Side-chain replacements in a nanobody directed at a MobA-like NTP transferase domain

The target is a MobA-like NTP transferase domain-containing protein from the Patescibacteria group. Its site is formed mainly by helices and loops and combines hydrophobic and charged side chains. The binder is a 124-residue nanobody. All structures and outcomes described here are computed predictions, and no binding was measured.

Target sequence: MNLASFPRIGVVILAAGKGTRMQSAIPKVMHELGGKPLIDHLVSHVEAAHVCEKPVVVVAADSNAVQEYLGERVVYVVQEHQRGTGDAVRVTESALRGAADHVVVLYGDMPFLSAESIRKLTDTHTQERNTLTFMTATTPDFDDWRSVFYAFGRVVRGASQNVKRVVELKDATETEKTIREVCTCYFCFDAEWLWSHLRLLSNSNAQGEYYLVDLVQMAIDEGERVGTVDVPLQEAVGINSKQDFDAVFHSLEVHYED

Starting nanobody: QVQLVESGGGLVQPGGSLRLSCAASGFIFKVFIMNWVRQPPGKGLEWVSGILPDGKFATYADSVEGRFTIIRDNDKKMVYLQMTSLKTEDTAVYYCARELLYFRGGEFSSEWVEGQGTQVTVSS

Structure prediction before any mutation:
Amino acid sequence: MNLASFPRIGVVILAAGKGTRMQSAIPKVMHELGGKPLIDHLVSHVEAAHVCEKPVVVVAADSNAVQEYLGERVVYVVQEHQRGTGDAVRVTESALRGAADHVVVLYGDMPFLSAESIRKLTDTHTQERNTLTFMTATTPDFDDWRSVFYAFGRVVRGASQNVKRVVELKDATETEKTIREVCTCYFCFDAEWLWSHLRLLSNSNAQGEYYLVDLVQMAIDEGERVGTVDVPLQEAVGINSKQDFDAVFHSLEVHYED
Amino acid sequence: QVQLVESGGGLVQPGGSLRLSCAASGFIFKVFIMNWVRQPPGKGLEWVSGILPDGKFATYADSVEGRFTIIRDNDKKMVYLQMTSLKTEDTAVYYCARELLYFRGGEFSSEWVEGQGTQVTVSS
């Protein structure tokens, strides 16, 4: 009789996205922070978390820069057409279905996510037996460098502190816009639920894209167990432009010197 | 409702200066990126400049860098474009634009709301 094994965790890092304001010929995730590409910071933190052997990195078809840099540290999957984060995860199904029990989704342009927070996400997901678990961060305000979080979806909770919905800024009521708990869109999924529900995503939105975050409401509507983990606000920071990088890096350096 | 009202345009000779103003209302001004875009005669919109919510970082199109300065006043909900060393190719309708951001994981998506515009004509 085999002892119960720990769940096998697949880690997916999305690295095919186009930056709105980077204005550069190289992939967004290859821009450097502290002498290393953004993607290397995140891959190093995944390696330090010890939750998987190799993460799967989703790359764009039109560049080999990520592959040339990371070499054999990771497994690569090409997203031929950037049709949203849901599509980016869908293209990993052939690599992960049957090989992973839980799927973690991270973003290569968010270099500050710690190994500790990655483990907290996976441990919580497993211990609570959630179908879906996601990271939240809570900002004290939307001033200064924290203004970047105003663009994030709001976590709306019920009276028992359960997640009722994640509401996008453009759809939020005035009251909902004041909510300071935001969705970072770092997810851990039950793998079979993920693969079966990715097909159900709609692209009937202004961008015509398939968004992974839409799975949160789907899980809630189905009565599935949806959990959250709170992470330090600084770990939820993404890099969208060179100026965003400079402003955020200066602010984080000041706050991290303790 | 979101409203953006530009002013300060006019006729100016090459080498001259103008200061454009944009009064914003109907949204929480201090959390949005603000931009100037322009539409030259017979052409599409082109981005001119943007400024981050706290006003401390600004970016410029190559064609205007060193000549134009974007400034915001969050208390007054105003955006300005100080233009100097104007060239005939700067002739355009200039629009103040709010960049509506939303985050769906890994990337920001943006939608733009422009004002009515103000005409700048640089001609000898």

Numbering runs sequentially along each chain and follows no antibody scheme. At the start, the nanobody's first binding loop rests on target Tyr150, its second lies near Ser147 and Gln243, and its long third loop reaches Arg21, Phe152 and Lys170. Each round modifies the current lead, meaning the best design so far.

Round 1 combines D54E and E111D. Binder Asp54 lies against target Asp144, and binder Glu111 forms a salt bridge with target Lys170. Carrying both replacements, the binder is about unchanged in predicted binding, and the starting design remains the lead. Glu54 still meets Asp144, while the shorter Asp111 has no stable contact, suggesting that this salt bridge contributes little.

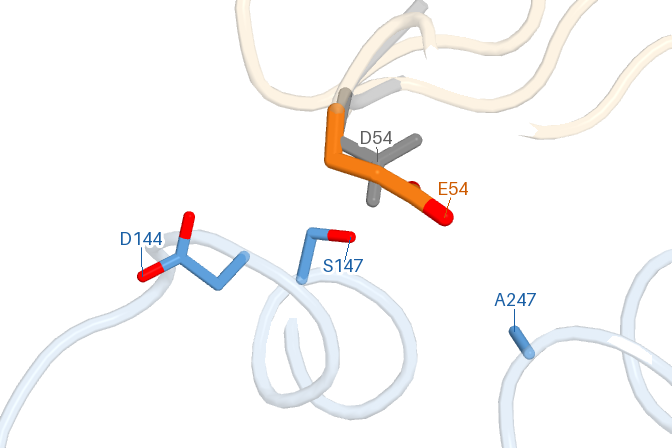
D54E beside target Asp144, Ser147 and Ala247, with the old side chain gray, the new one orange and target residues blue. Here and below, any dashes link polar atoms that lie close in one sampled model; the description keeps to bonds found in a majority of the models.

Round 2 introduces E99R and G105R. Binder Glu99 pairs with target Arg21, and binder Gly105 grazes target Thr85, Tyr107 and Cys185. This variant is predicted to underperform the current lead and is dropped. It cannot be placed reliably on the target. Repulsion from Arg21 and crowding at the former glycine are both plausible causes.

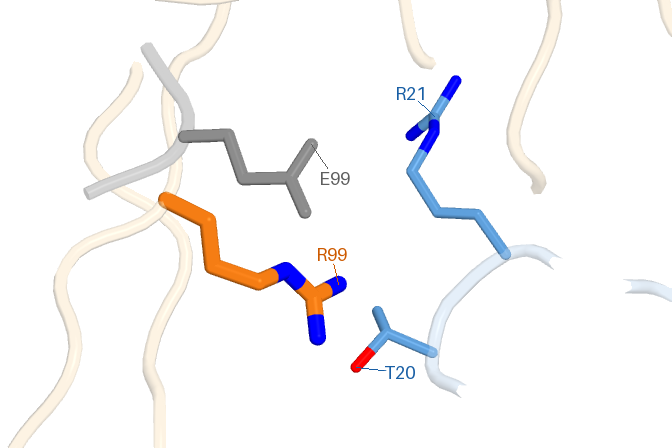
E99R, laid onto the earlier design's pose, near target Thr20 and Arg21.

Round 3 tests F103N alone. Binder Phe103 sits against target Met110, Phe152 and Cys185, and its backbone hydrogen-bonds to that of target Ala151. The model suggests that the replacement lowers affinity, so Phe103 stays. No dependable binding geometry emerges, probably because a small polar amide is a poor substitute for a ring in this hydrophobic pocket.

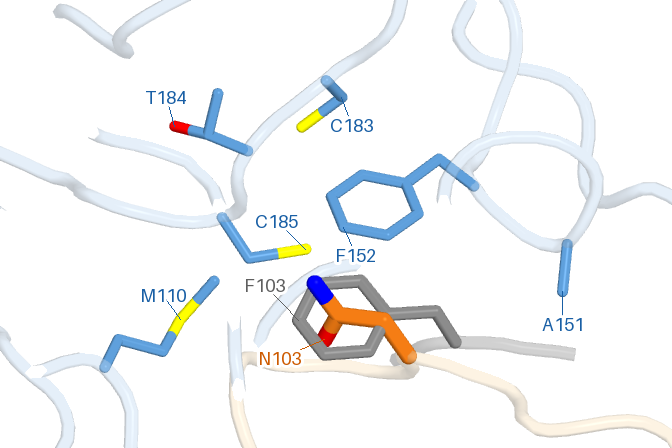
F103N among target Met110, Ala151, Phe152 and Cys185.

Round 4 makes D54Y and E111I, replacing the acids that meet target Asp144 and Lys170, respectively. Predicted binding goes down, and neither is kept. The variant's placement is uncertain. Since the Lys170 bridge was dispensable in round 1, the bulk or hydrophobicity of either new residue may matter more than its loss.

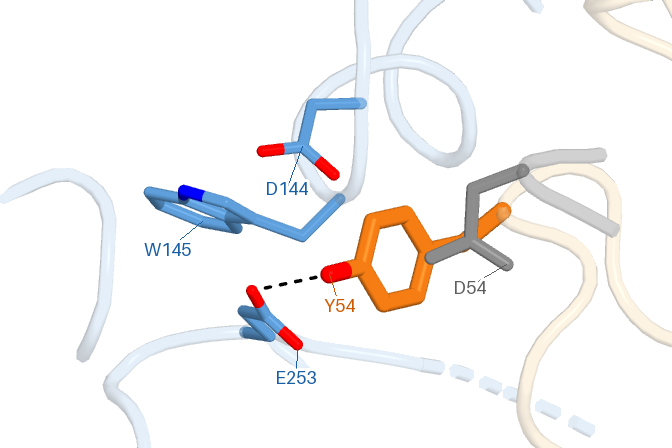
D54Y near target Asp144, Trp145 and Glu253.

Round 5 pairs F103S with E111Y, altering the binder's pocket ring and its salt bridge to target Lys170. The pair weakens modelled binding and is discarded. The complex has no well-defined arrangement. Losing the ring could suffice, as round 3 suggests, although Tyr111 may contribute.

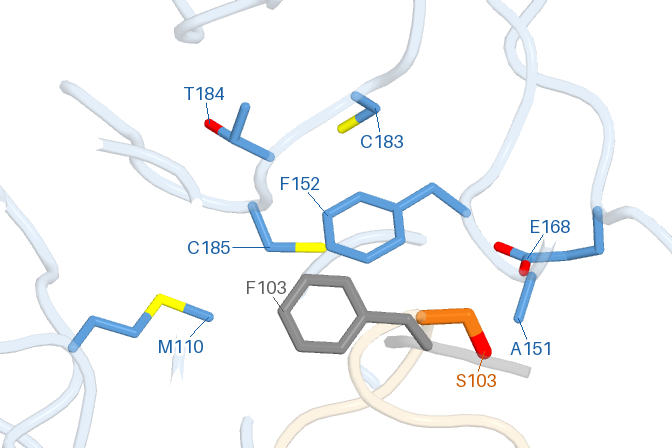
F103S among target Met110, Ala151, Phe152 and Cys185.

Round 6 brings G50D and Y102M. Binder Gly50 has no stable target contact, while binder Tyr102 rests on target Lys170 and Gln207 and hydrogen-bonds to the latter. Computed engagement of the target is comparable to that of the current lead, which is retained. Asp50 gains a salt bridge to target Arg21 and a hydrogen bond to target Gln243, whereas Met102 keeps only the Lys170 contact. Gains and losses may cancel, or both may be minor.

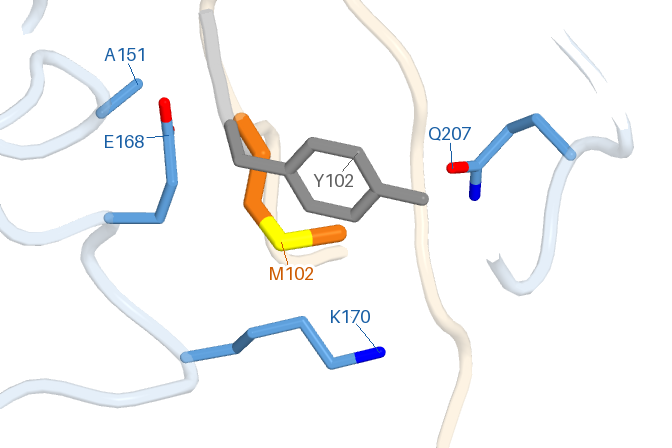
Y102M near target Ala151, Glu168, Lys170 and Gln207.

Round 7 tests E107Y. Binder Glu107 hydrogen-bonds to the backbone of target Lys18. With this replacement, the binder is impaired in predicted binding relative to the current lead, and Glu107 stays. The model finds no trustworthy pose. A carboxylate probably suits the backbone amides of this glycine-containing target loop better than a bulky phenol does.

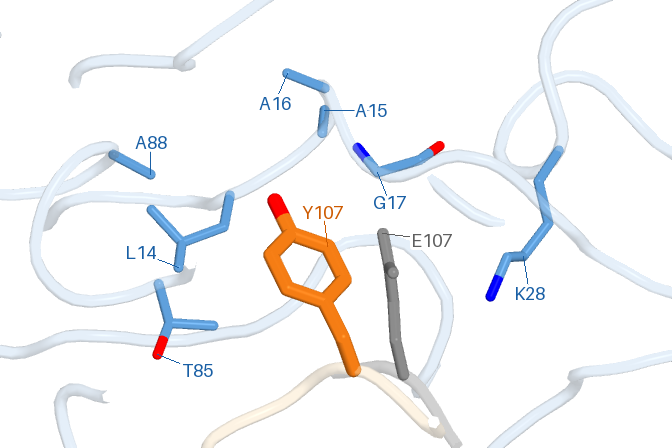
Binder E107Y near target Ala15, Ala16, Gly17, Lys28 and Thr85.

Round 8 combines P53W and S109E. Binder Pro53 touches target Ser147, and binder Ser109 only brushes target Gln207 and Tyr211. This variant is predicted to outbind the current lead by a wide margin and takes its place. Trp53 covers target Val148 as well as Ser147, and Glu109 lies against Gln207 and hydrogen-bonds to Tyr211. Elsewhere, binder Leu100, Tyr102 and Phe103 gain packing against target Tyr150, Leu169 and Ala151, respectively, although Tyr102 loses its hydrogen bond to Gln207. Both larger side chains appear to reach surface that was underused, and the credit cannot be divided between them.

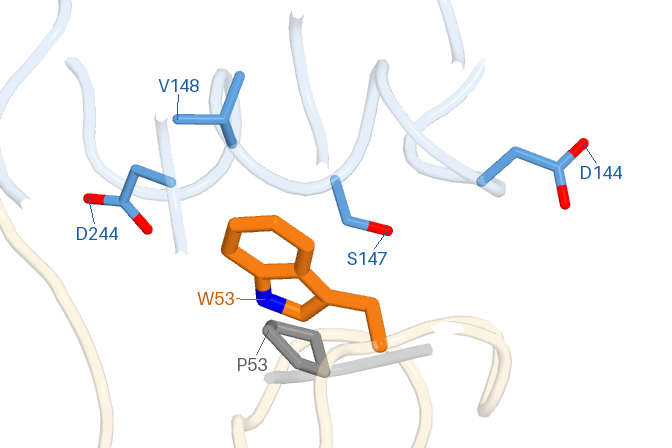
P53W beside target Asp144, Ser147, Val148 and Asp244.

Round 9 introduces V31F and G106Y. Binder Val31 leans on target Tyr150, and binder Gly106 lies just within reach of target Thr85, Tyr107 and Asp109. The model puts affinity far lower than before, and the pair is dropped. No reliable complex is obtained. There may be too little room for a ring at one or both positions.

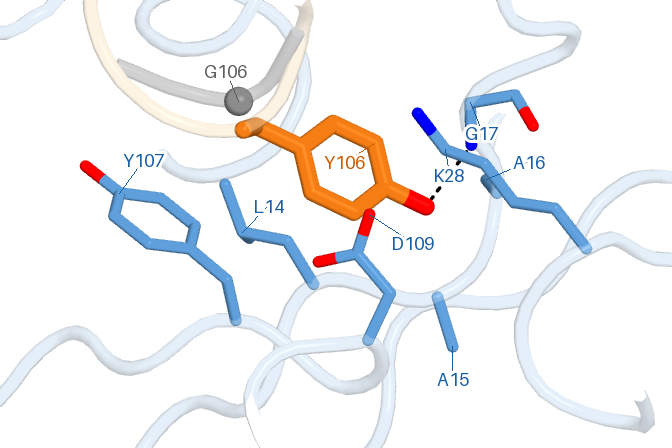
G106Y near target Ala15, Lys28, Tyr107 and Asp109.

Round 10 makes F57Y and F103P. Binder Phe57 lies along target Asp246, Ala247 and His250, and binder Phe103 occupies its pocket. Expected binding falls, so the lead stands. Tyr57 loses Asp246, and Pro103 touches only target Phe152. Other contacts shift: binder Leu101 gains target Asn240, for example, while binder Tyr102 leaves target Leu169 and Lys170. Proline lacks both an aromatic ring and a backbone NH, and the hydrogen bond to target Ala151 disappears, making it a likely contributor, though its effect is not isolated.

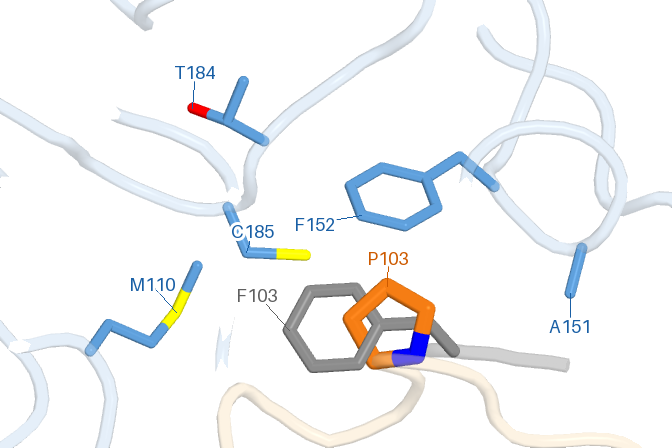
F103P among target Met110, Ala151, Phe152 and Cys185.

Round 11 tests E99L alone, at the binder residue paired with target Arg21. The replacement greatly weakens predicted binding and is not kept. The binder has no convincing placement. Because leucine adds no positive charge, the result suggests that losing the acid is costly even without the repulsion possible in round 2.

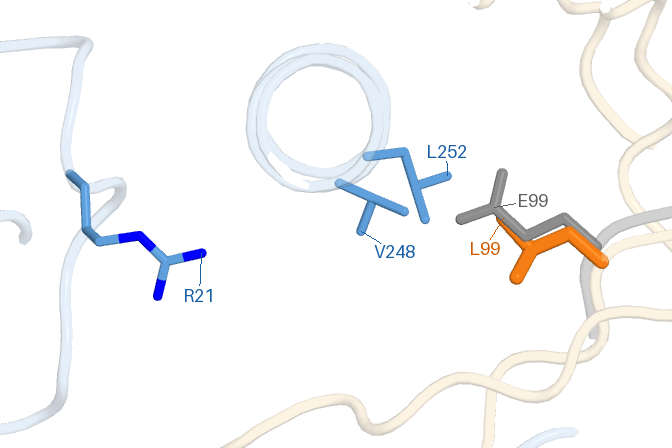
E99L near target Arg21, Val248 and Leu252.

Round 12 pairs W53L with S110Y. Binder Trp53 covers target Ser147 and Val148, and binder Ser110 hydrogen-bonds to target Arg21. Computed engagement is sharply reduced relative to the current lead, which stays. The pose is again unresolved. Leucine may cover the helix less well, and tyrosine may disrupt the polar contacts around Arg21, but these effects cannot be separated.

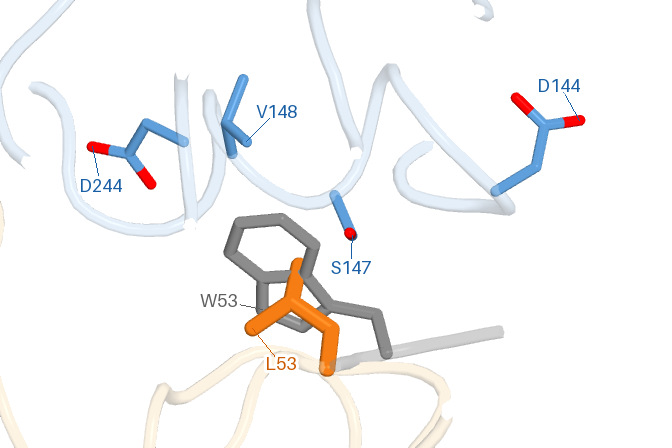
W53L beside target Asp144, Ser147, Val148 and Asp244.

Round 13 tests F103Y. Binder Phe103 contacts target Met110, Ala151, Phe152 and Cys185 and makes the backbone hydrogen bond to Ala151. Carrying F103Y, the binder is improved in predicted binding and becomes the current lead. Tyr103 preserves all of these interactions. The pocket appears to accommodate the hydroxyl, but the unchanged contacts do not explain the gain.

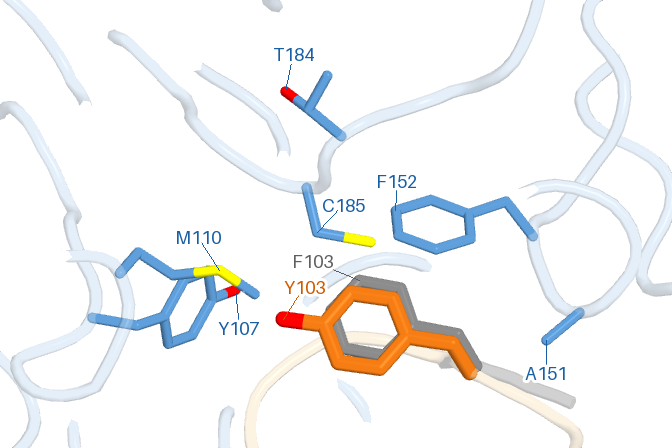
F103Y among target Tyr107, Met110, Ala151, Phe152 and Cys185.

Round 14 makes Y103L, replacing the tyrosine that now holds those contacts. This variant is predicted to fall far short of the current lead, so Tyr103 is retained. Leu103 keeps the backbone hydrogen bond and touches target Phe152, Thr184 and Cys185, but no longer packs against Met110 or Ala151. Binder Leu100 loses target Tyr150 and binder Tyr102 loses target Leu169 and Lys170, while new contacts include a hydrogen bond from the binder's Gly105 backbone to target Thr85. Hydrophobicity alone seems insufficient, and an aromatic ring may both fill the pocket and position the surrounding loop.

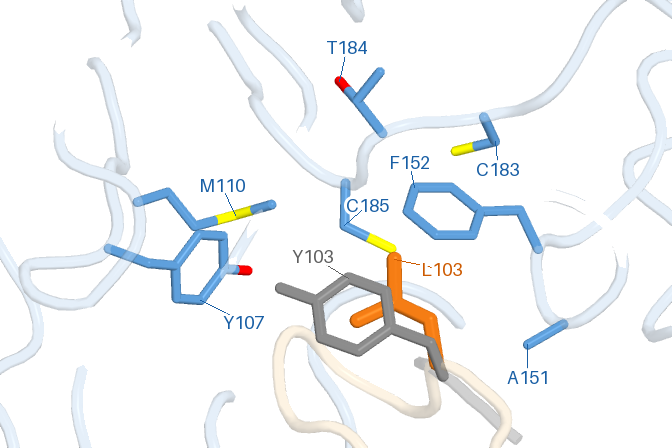
Y103L among target Met110, Ala151, Phe152, Thr184 and Cys185.

Round 15 combines F32M and R104H. In the current lead, binder Phe32 has no persistent target contact, while binder Arg104 lies against target Glu168 and Tyr211 and hydrogen-bonds to the latter. The model suggests that the pair raises affinity, and both are kept. Met32 likewise lacks a stable contact, and His104 hydrogen-bonds to Glu168 while remaining against Tyr211. Binder Glu109 exchanges its hydrogen bond to Tyr211 for a salt bridge with target Lys170, and binder Leu100 loses contact with target Leu169. The reorganized polar contacts may account for the gain, although an indirect effect of Met32 cannot be excluded.

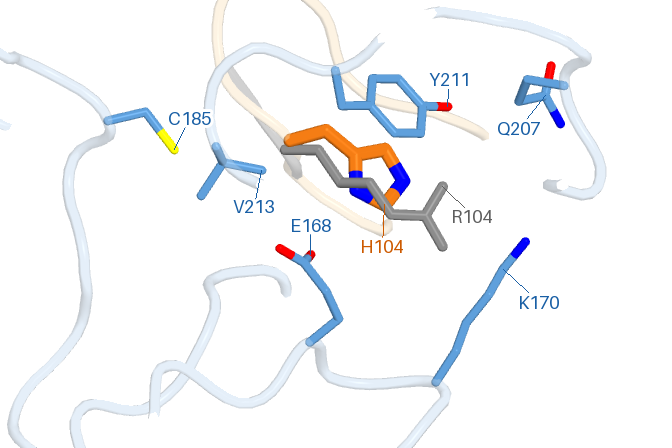
R104H near target Glu168, Lys170, Gln207 and Tyr211.

The best design overall carries F32M, P53W, F103Y, R104H and S109E. It is predicted to bind far better than the starting nanobody, and its interface is modelled with confidence.

Final nanobody: QVQLVESGGGLVQPGGSLRLSCAASGFIFKVMIMNWVRQPPGKGLEWVSGILWDGKFATYADSVEGRFTIIRDNDKKMVYLQMTSLKTEDTAVYYCARELLYYHGGEFESEWVEGQGTQVTVSS

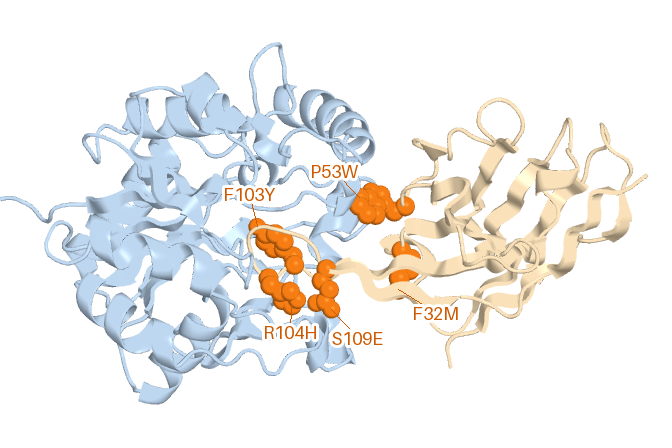
The whole final complex, with the target pale blue, the binder pale orange and side chains that differ from the start shown as orange spheres.

The predictions favor an interface carried mainly by the third loop. Single replacements give the clearest evidence: binder position 103 calls for an aromatic ring, preferably tyrosine, against target Met110, Ala151, Phe152 and Cys185, while glutamate is favored at position 99, facing target Arg21, and at position 107, facing the backbone of target Lys18 and Gly19. Paired replacements support, less directly, tryptophan at binder position 53 over target Ser147 and Val148, glutamate at 109 beside target Lys170 and Gln207, and histidine at 104 between target Glu168 and Tyr211. Binder Ile28, Val31 and Leu100 add hydrophobic packing on target Tyr150, as binder Phe108 does around target Phe152, though none is tested alone.

The predictions disfavor nonaromatic residues at binder position 103 and removal of the acids at 99 and 107. Bulky residues in place of binder Gly105, Gly106 or Ser110 also look unfavorable, although each appears only alongside another replacement.